Side-chain swaps in a minibinder for a Dyadobacter sorting domain protein

A tyrosine on a target strand stands out at this site, with side chains from two binder helices gathered around it. The target is a secretion system C-terminal sorting domain-containing protein from an unclassified Dyadobacter, possibly just one domain of it, and the binder is a three-helix protein of 66 residues.

Target: MRGLFAIWLTLFALAGCNKPDMEPDLAVVTYPNPATSVITVYVQNDQQQAYIIRIFGPDAKQVAEQEVGAGIQRTGIKFDLEGKSKGTYQVVVEIGGITLVRTFYKV

Starting binder: SSEEERAAIMEELRWRFIGLFALKAERYPGNYDKLQRLFNEFMEALERGDLEEAVRVFQEFLAEVA

Here is the predicted structure of the unmutated complex.
């Protein structure tokens, strides 16, 4: 079990050479892609600003919305896709006057 | 405890890969499908608690974006 620390330290030592170029202040990633019944929207938000997540379906209609208050640096929010249309979805995150857009495909 | 250490490692690894994927997937568009597959495999490994596999996949991802 002490080997977990060794693995962790080795991994971060290897990644640490590139760490400043690999840690963005603001990032949005969706998982999984493609998705079946659940999509998770991961937001890294180092400025800890309030933001809103909106999800639009293949017909461009909004199917989900979630506000996130200020003070949260890292979160993953799950959205239920069960029974929704197959196709390409857009995830729109509006934060501090910036809009980030990601897509995923629902099977 | 080792359980707490393992959970902490997995959580840090998750967020490192999230940031890395967000930065690198757009910079390497010819490889996007492979990078997406590696990210899915990584996250799936974490979901089943397989830290050793998650580390292996992360190392493979780093080799792709090197």
């Amino acid at each position: 079990m002490r080997g977990l620390f060794a693995i962790w330290l080795t991994l971060f030592a290897l990644a640490g050479c590139n760490k400043p170029d690999m840690e963005p202040d603001l990032a949005v990633v969706t998982y999984p892609n493609p998705a079946t019944s659940v999509i998770t929207v991961y937001v890294q938000n180092d400025q800890q600003q309030a933001y809103i997540i909106r999800i639009f379906g293949p017909d461009a209609k909004q199917v989900a919305e979630q506000e996130v208050g200020a003070g949260i640096q890292r979160t993953g929010i799950k959205f239920d896709l069960e029974g929704k249309s197959k196709g390409t979805y857009q995830v729109v995150v509006e934060i501090g006057g910036i809009t980030l857009v990601r897509t995923f495909y629902k099977v | 405890s080792s359980e707490e250490e393992r959970a902490a490692i997995m959580e840090e690894l998750r967020w490192r890969f999230i940031g890395l994927f967000a930065l690198k997937a757009e910079r390497y568009p010819g490889n996007y499908d492979k990078l997406q597959r590696l990210f899915n495999e990584f996250m799936e490994a974490l979901e089943r608690g397989d830290l050793e596999e998650a580390v292996r996949v992360f190392q493979e991802f780093l080799a792709e974006v090197a």

That tyrosine is the target's Tyr42. All structures here are computed, and every effect comes from comparing predicted interfaces, with nothing measured. Each design makes swaps in the binder's parent sequence, meaning the best so far, and is judged against it.

1. Q: What happens on swapping serine 2 to glycine, leucine 13 to phenylalanine and arginine 14 to lysine? A: The set is predicted to be tolerated, and the parent sequence stays. On the first helix, position 2 lets go of the target's Met1, and position 13 moves from target Leu11 to Ile7, trading one hydrophobic partner for another. Lysine keeps the charge at 14 but only grazes target Tyr42, where arginine packed.

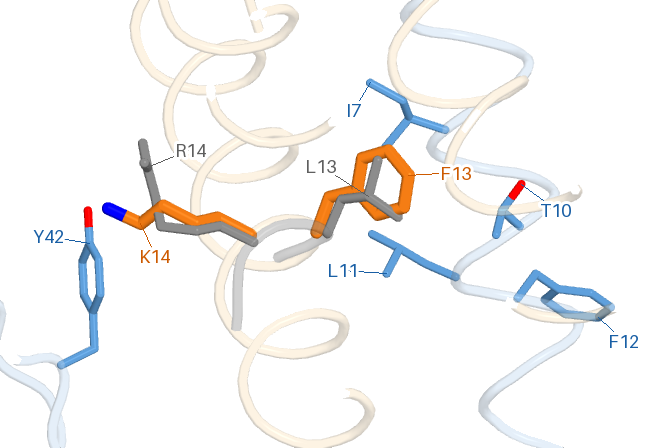
Leucine 13 to phenylalanine and arginine 14 to lysine near target Ile7, Leu11 and Tyr42, with old side chains gray, new ones orange and target residues blue. Here and below, any dashes link polar atoms that lie close in one sampled model; some don't hold up in repeat predictions, and the text doesn't count them.

2. Q: How does alanine 22 to serine fare? A: Predicted affinity is essentially unchanged, so the swap is not kept. Alanine skimmed the target's Ala27 and Val29, whereas serine packs against Ala27 and hydrogen-bonds to Arg102 and the Val28 backbone. The binder's Arg14 and Leu23 each lose a contact, which may offset the gain.

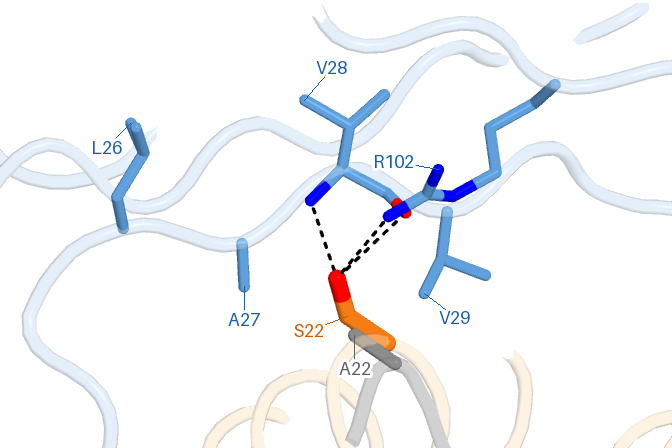
Alanine 22 to serine beside target Ala27, Val28 and Arg102.

3. Q: What about isoleucine 9 to alanine, leucine 23 to tyrosine and alanine 25 to arginine? A: Together they are predicted to impair binding and are dropped. Position 9 loses the target's Trp8, and position 23 exchanges packing on target Met22 and Pro24 for contact and a hydrogen bond with Asp21. Arginine bonds to the target's Val28 backbone but brings positive charge close to Arg102. Repulsion or lost hydrophobic packing could be responsible.

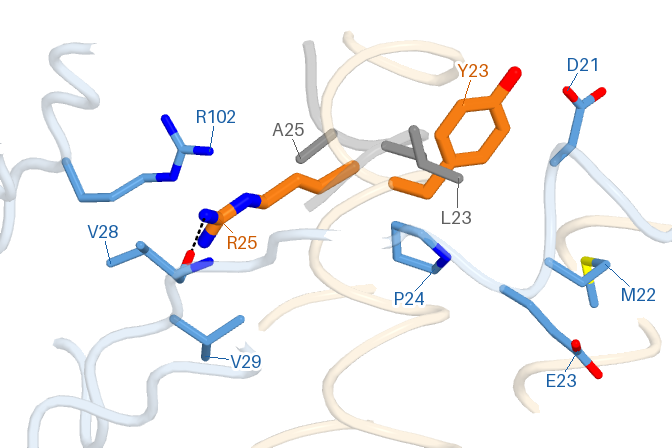
Leucine 23 to tyrosine and alanine 25 to arginine near target Asp21, Met22, Val28 and Arg102.

4. Q: What does arginine 6 to leucine do? A: It leaves predicted affinity about level and is not adopted. Arginine lay against the target's Leu4, which the shorter leucine hardly reaches, suggesting that this outlying contact matters little. Elsewhere, binder Glu26 gains a salt bridge to target Arg102, and binder Arg14 eases off Tyr42.

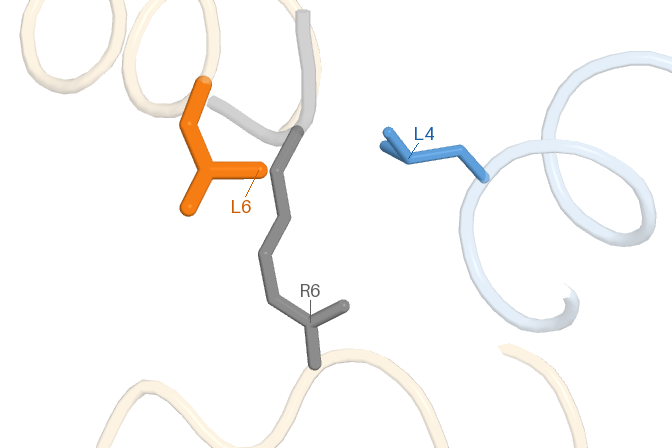
Arginine 6 to leucine next to target Leu4.

5. Q: What follows from arginine 14 to asparagine? A: This design is predicted to bind far more weakly and is discarded. The short, polar asparagine only brushes the target's Tyr42, and binder Glu47 loses its hydrogen bond to target Tyr31. Lysine also made little contact with Tyr42 in design 1, so lost packing is an incomplete explanation. A long, flexible side chain may suit this position.

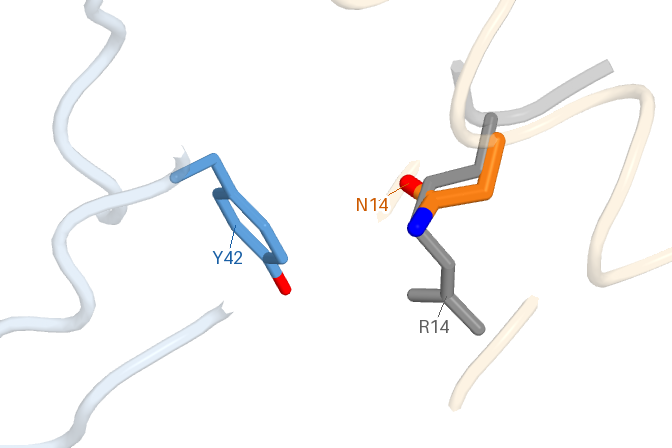
Arginine 14 to asparagine next to target Tyr42.

6. Q: What is the effect of phenylalanine 39 to valine, leucine 51 to alanine and leucine 62 to phenylalanine? A: The combination is predicted to be neutral, and the parent sequence stands. On the second helix, valine gives up most of the ring's packing against target Val29 and Tyr31. On the third, position 51 loses a faint touch on target Leu4, while Phe62 finds target Cys17. Gains and losses may balance.

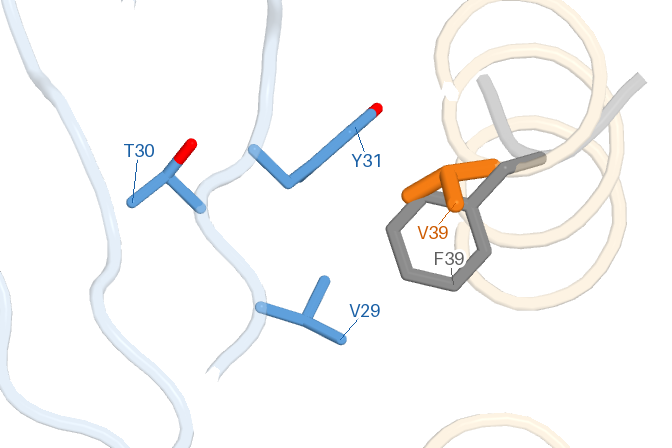
Phenylalanine 39 to valine beside target Val29, Thr30 and Tyr31.

7. Q: How do arginine 14 to leucine, methionine 43 to glutamine and glutamate 52 to tyrosine perform? A: Predicted affinity is lower, and none is retained. Leucine scarcely meets the target's Tyr42. Glutamine keeps methionine's packing on target Tyr31 and Tyr42 and adds a hydrogen bond to the latter, while Tyr52 settles on target Gly3. Shortening position 14 or placing a polar amide between the rings could be costly, but neither is isolated.

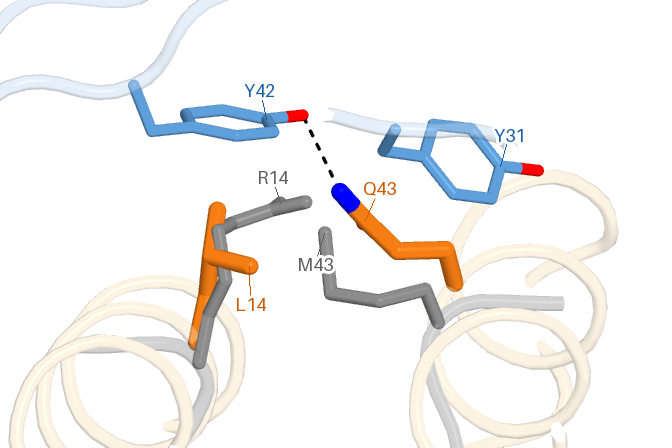
Methionine 43 to glutamine and arginine 14 to leucine around target Tyr31 and Tyr42.

8. Q: What comes of isoleucine 18 to threonine? A: The swap is expected to reduce affinity, so isoleucine remains. Both side chains pack against the target's Val29 and Tyr42, although binder Arg6 slips off target Leu4. With the same partners at position 18, the likely reason is chemical: threonine is smaller and brings a hydroxyl onto a hydrophobic surface.

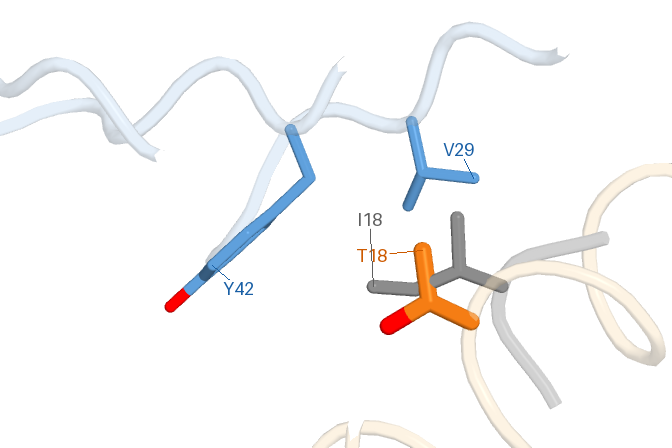
Isoleucine 18 to threonine against target Val29 and Tyr42.

9. Q: What results from lysine 24 to glycine, methionine 43 to phenylalanine and glutamate 44 to serine? A: The trio is predicted to be damaging and is set aside. Position 24 loses a light touch on target Met22, and position 44 stays marginal to target Tyr31. Phenylalanine still contacts both target tyrosines, but binder Glu47 no longer hydrogen-bonds to Tyr31. The rigid ring may fit less well, or glycine may loosen the first helix.

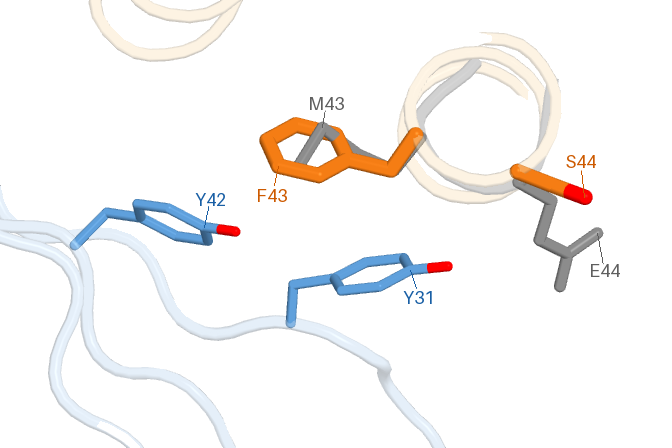
Methionine 43 to phenylalanine and glutamate 44 to serine near target Tyr31 and Tyr42.

10. Q: What does glutamine 36 to asparagine bring? A: It is predicted to improve binding, and this design becomes the parent sequence. Glutamine packed against and hydrogen-bonded to Asn33 in a target loop, while the shorter asparagine bonds to that residue's backbone. Binder Tyr32 gains a hydrogen bond to Asn33, and binder Glu26 pairs with target Arg102, though contacts with target Leu4 and Trp8 fade. The shorter amide probably seats the second helix better against the loop.

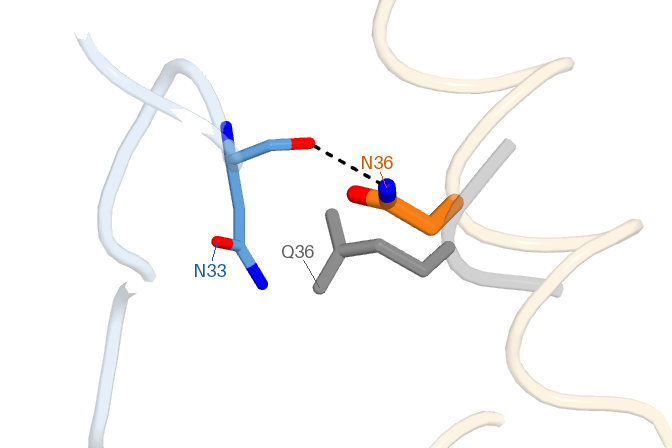
Glutamine 36 to asparagine at target Asn33.

11. Q: How does phenylalanine 58 to tyrosine compare? A: Predicted affinity barely moves, and phenylalanine stays. In the current parent sequence, this third-helix ring rests on the target's Leu14, and tyrosine does the same. Its hydroxyl appears to find room without gaining a partner.

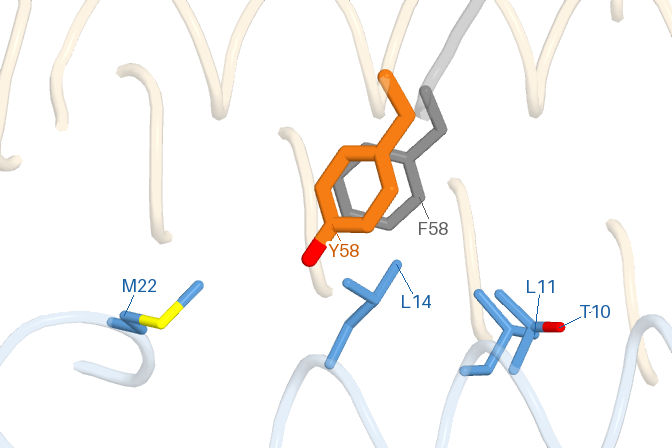
Phenylalanine 58 to tyrosine near target Thr10, Leu11 and Leu14.

12. Q: What about isoleucine 9 to valine, arginine 14 to tyrosine and arginine 16 to leucine? A: These are expected to reduce affinity sharply and are rejected. Valine holds the target's Ile7 but loses Leu11. Tyrosine makes only glancing contact with target Tyr42, as arginine now does. Leucine keeps contact with target Leu14 and packs on Glu23, but cannot form arginine's salt bridge to it. That bridge also vanished in design 6 without a net cost, so the bulky ring at 14 is another suspect.

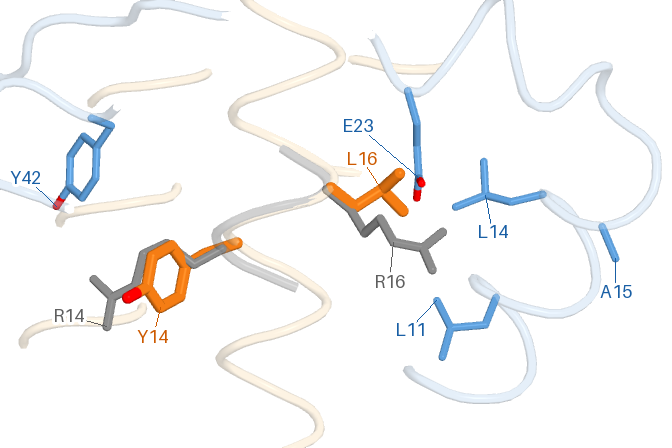
Arginine 16 to leucine and arginine 14 to tyrosine near target Leu14, Glu23 and Tyr42.

13. Q: What happens with glycine 19 to isoleucine, methionine 43 to valine and leucine 51 to valine? A: Predicted affinity is much lower, and the parent sequence is unchanged. Where glycine left open space, isoleucine presses on the target's Glu23, Pro24 and Gln44, and binder Leu20 and Leu23 lose contacts nearby. Val43 keeps target Tyr31 but loses Tyr42, while position 51 stays on target Ile7. Crowding at 19 and lost reach at 43 are both plausible causes.

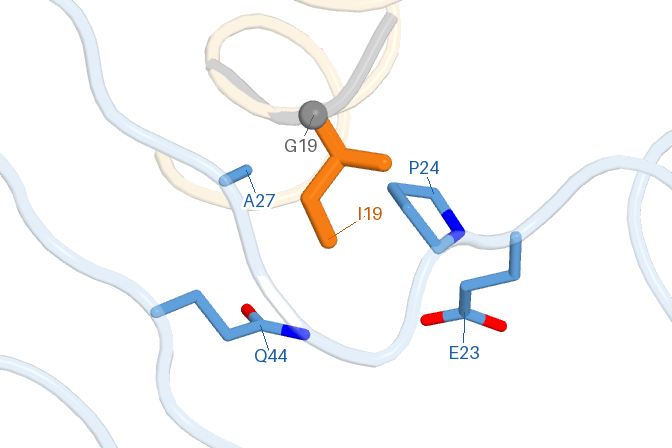
Glycine 19 to isoleucine among target Glu23, Pro24, Ala27 and Gln44.

14. Q: What is the outcome of valine 55 to isoleucine? A: The swap is predicted to be tolerated but is not carried forward. Either branched side chain packs from the third helix onto the target's Ile7, and the extra carbon seems to add little.

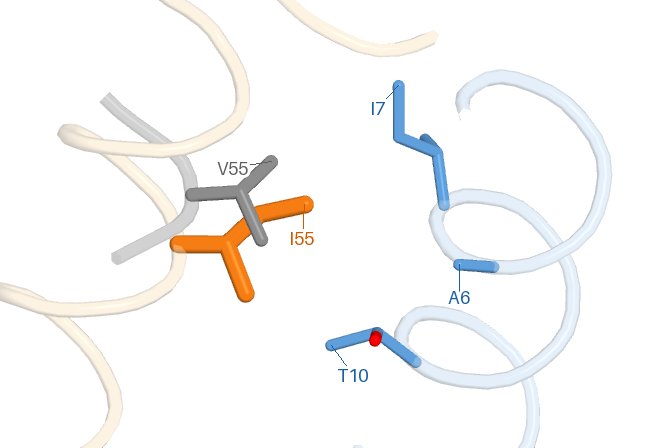
Valine 55 to isoleucine near target Ala6, Ile7 and Thr10.

15. Q: How does glutamate 26 to aspartate turn out? A: Binding is predicted to stay much the same, so glutamate remains. Aspartate has the same charge but is shorter, and the salt bridge to the target's Arg102 dwindles to a faint contact. That pairing therefore looks dispensable.

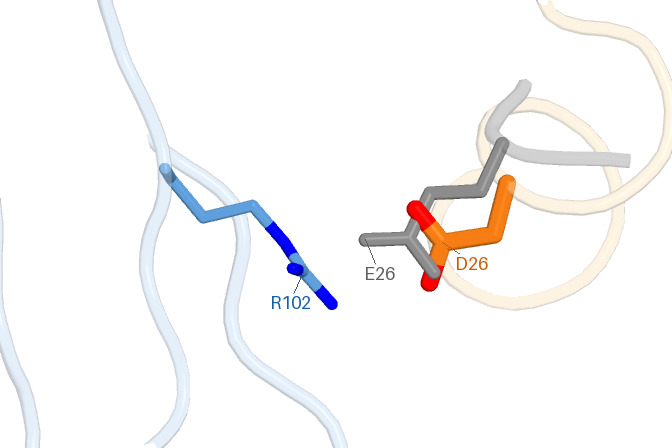
Glutamate 26 to aspartate beside target Arg102.

16. Q: What does glutamate 47 to methionine change? A: No clear shift in affinity is predicted, and the swap is left behind. Glutamate hydrogen-bonds to the target's Tyr31, which methionine hardly touches. Losing this bond is thus unlikely to explain designs 5, 9 and 13 by itself.

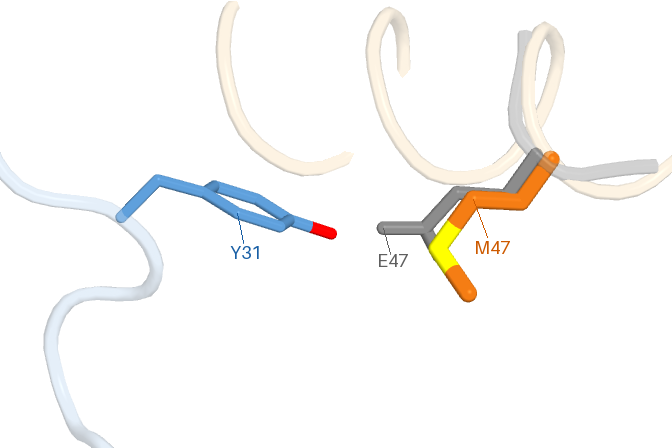
Glutamate 47 to methionine beside target Tyr31.

17. Q: What comes of phenylalanine 39 to methionine? A: Predicted affinity is comparable, and the parent sequence keeps its ring. Methionine holds on to the target's Val29 but gives up Tyr31. Together with valine in design 6, this suggests that a hydrophobic side chain here need not be aromatic.

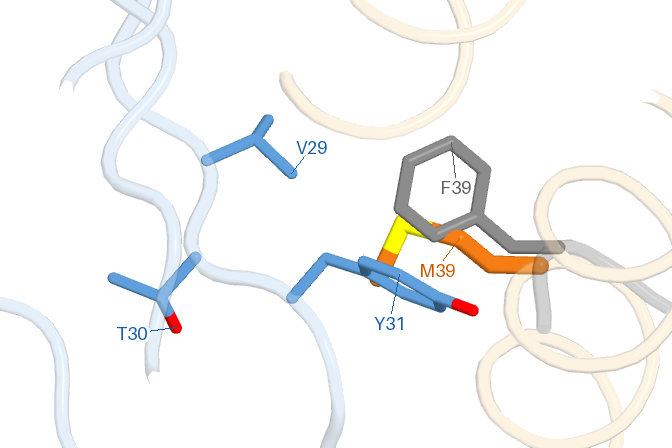
Phenylalanine 39 to methionine near target Val29, Thr30 and Tyr31.

18. Q: How do glutamate 12 to histidine, phenylalanine 39 to leucine and phenylalanine 58 to serine fare? A: All three together are predicted to be tolerated, though none is kept. Histidine loses the salt bridge to target Arg74, leucine only skims target Val29 and Tyr31, and serine largely withdraws from target Leu14. The contacts do not explain why so many losses cost so little.

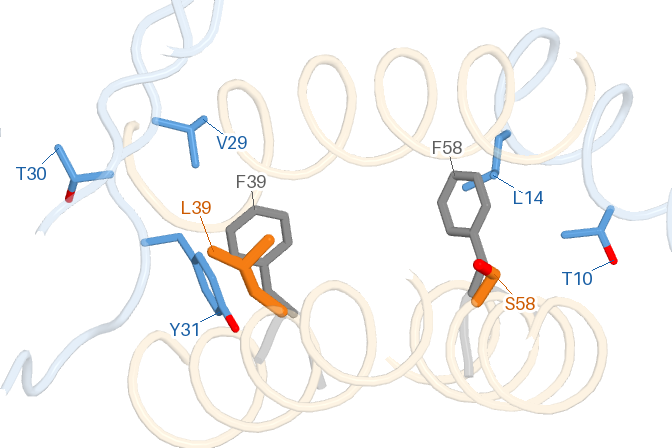
Phenylalanine 39 to leucine and phenylalanine 58 to serine near target Leu14, Val29 and Tyr31.

19. Q: What is the effect of arginine 14 to methionine, leucine 23 to isoleucine and leucine 62 to lysine? A: The set is predicted to be advantageous, and all three are carried forward. Methionine packs against the target's Tyr42, which arginine was only grazing. Isoleucine keeps target Asp21 and Pro24 but releases Met22, and lysine loosens the contact with target Leu14. A flexible, nonpolar chain on the tyrosine ring is a plausible source of the gain, but no design tests it alone.

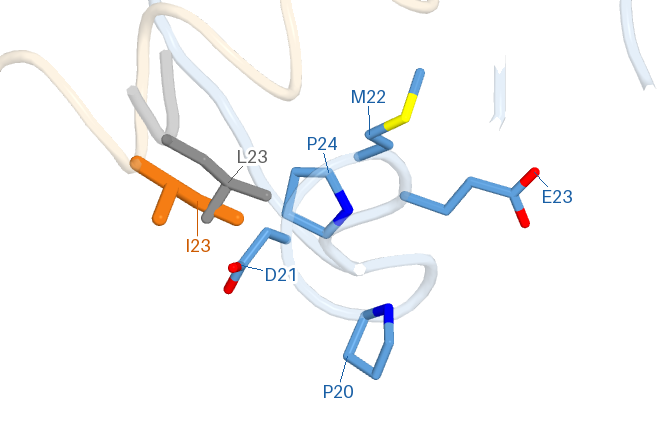
Leucine 23 to isoleucine beside target Asp21, Met22 and Pro24.

Design 19 is the best overall, combining its three swaps with glutamine 36 to asparagine. It is predicted to bind far more tightly than the starting binder, and its interface is modelled with confidence.

Final binder: SSEEERAAIMEELMWRFIGLFAIKAERYPGNYDKLNRLFNEFMEALERGDLEEAVRVFQEFKAEVA

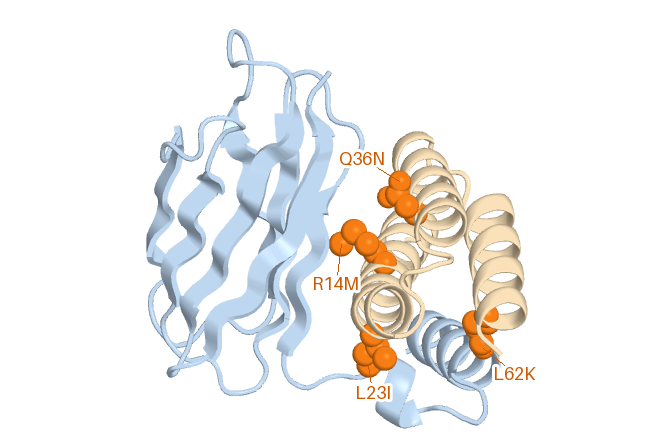
The final complex, with the target pale blue, the binder pale orange and side chains that differ from the start as orange spheres.

The predictions favor a binder that covers the target's Val29, Tyr31 and Tyr42 with hydrophobic side chains. Position 18 prefers isoleucine to threonine, and position 14 seems to want a long, unbranched chain such as methionine. Methionine also appears to suit 43, although its replacements all came with other swaps. Binder Trp15, spanning target Tyr42, Gln44 and Arg74, and Phe21, on Val29, look central but were never varied. At the target's Asn33 loop, the favored arrangement is asparagine at 36, alongside hydrogen bonds from binder Tyr32 and Asn40.

Positions 39, 55 and 58 allow some variety, and the polar contacts of binder Glu12, Glu26 and Glu47 appear optional. The clearest things to avoid are asparagine at 14 and threonine at 18. Combined swaps also caution, less firmly, against leucine or tyrosine at 14, bulk at 19, and a positive charge at 25 facing the target's Arg102.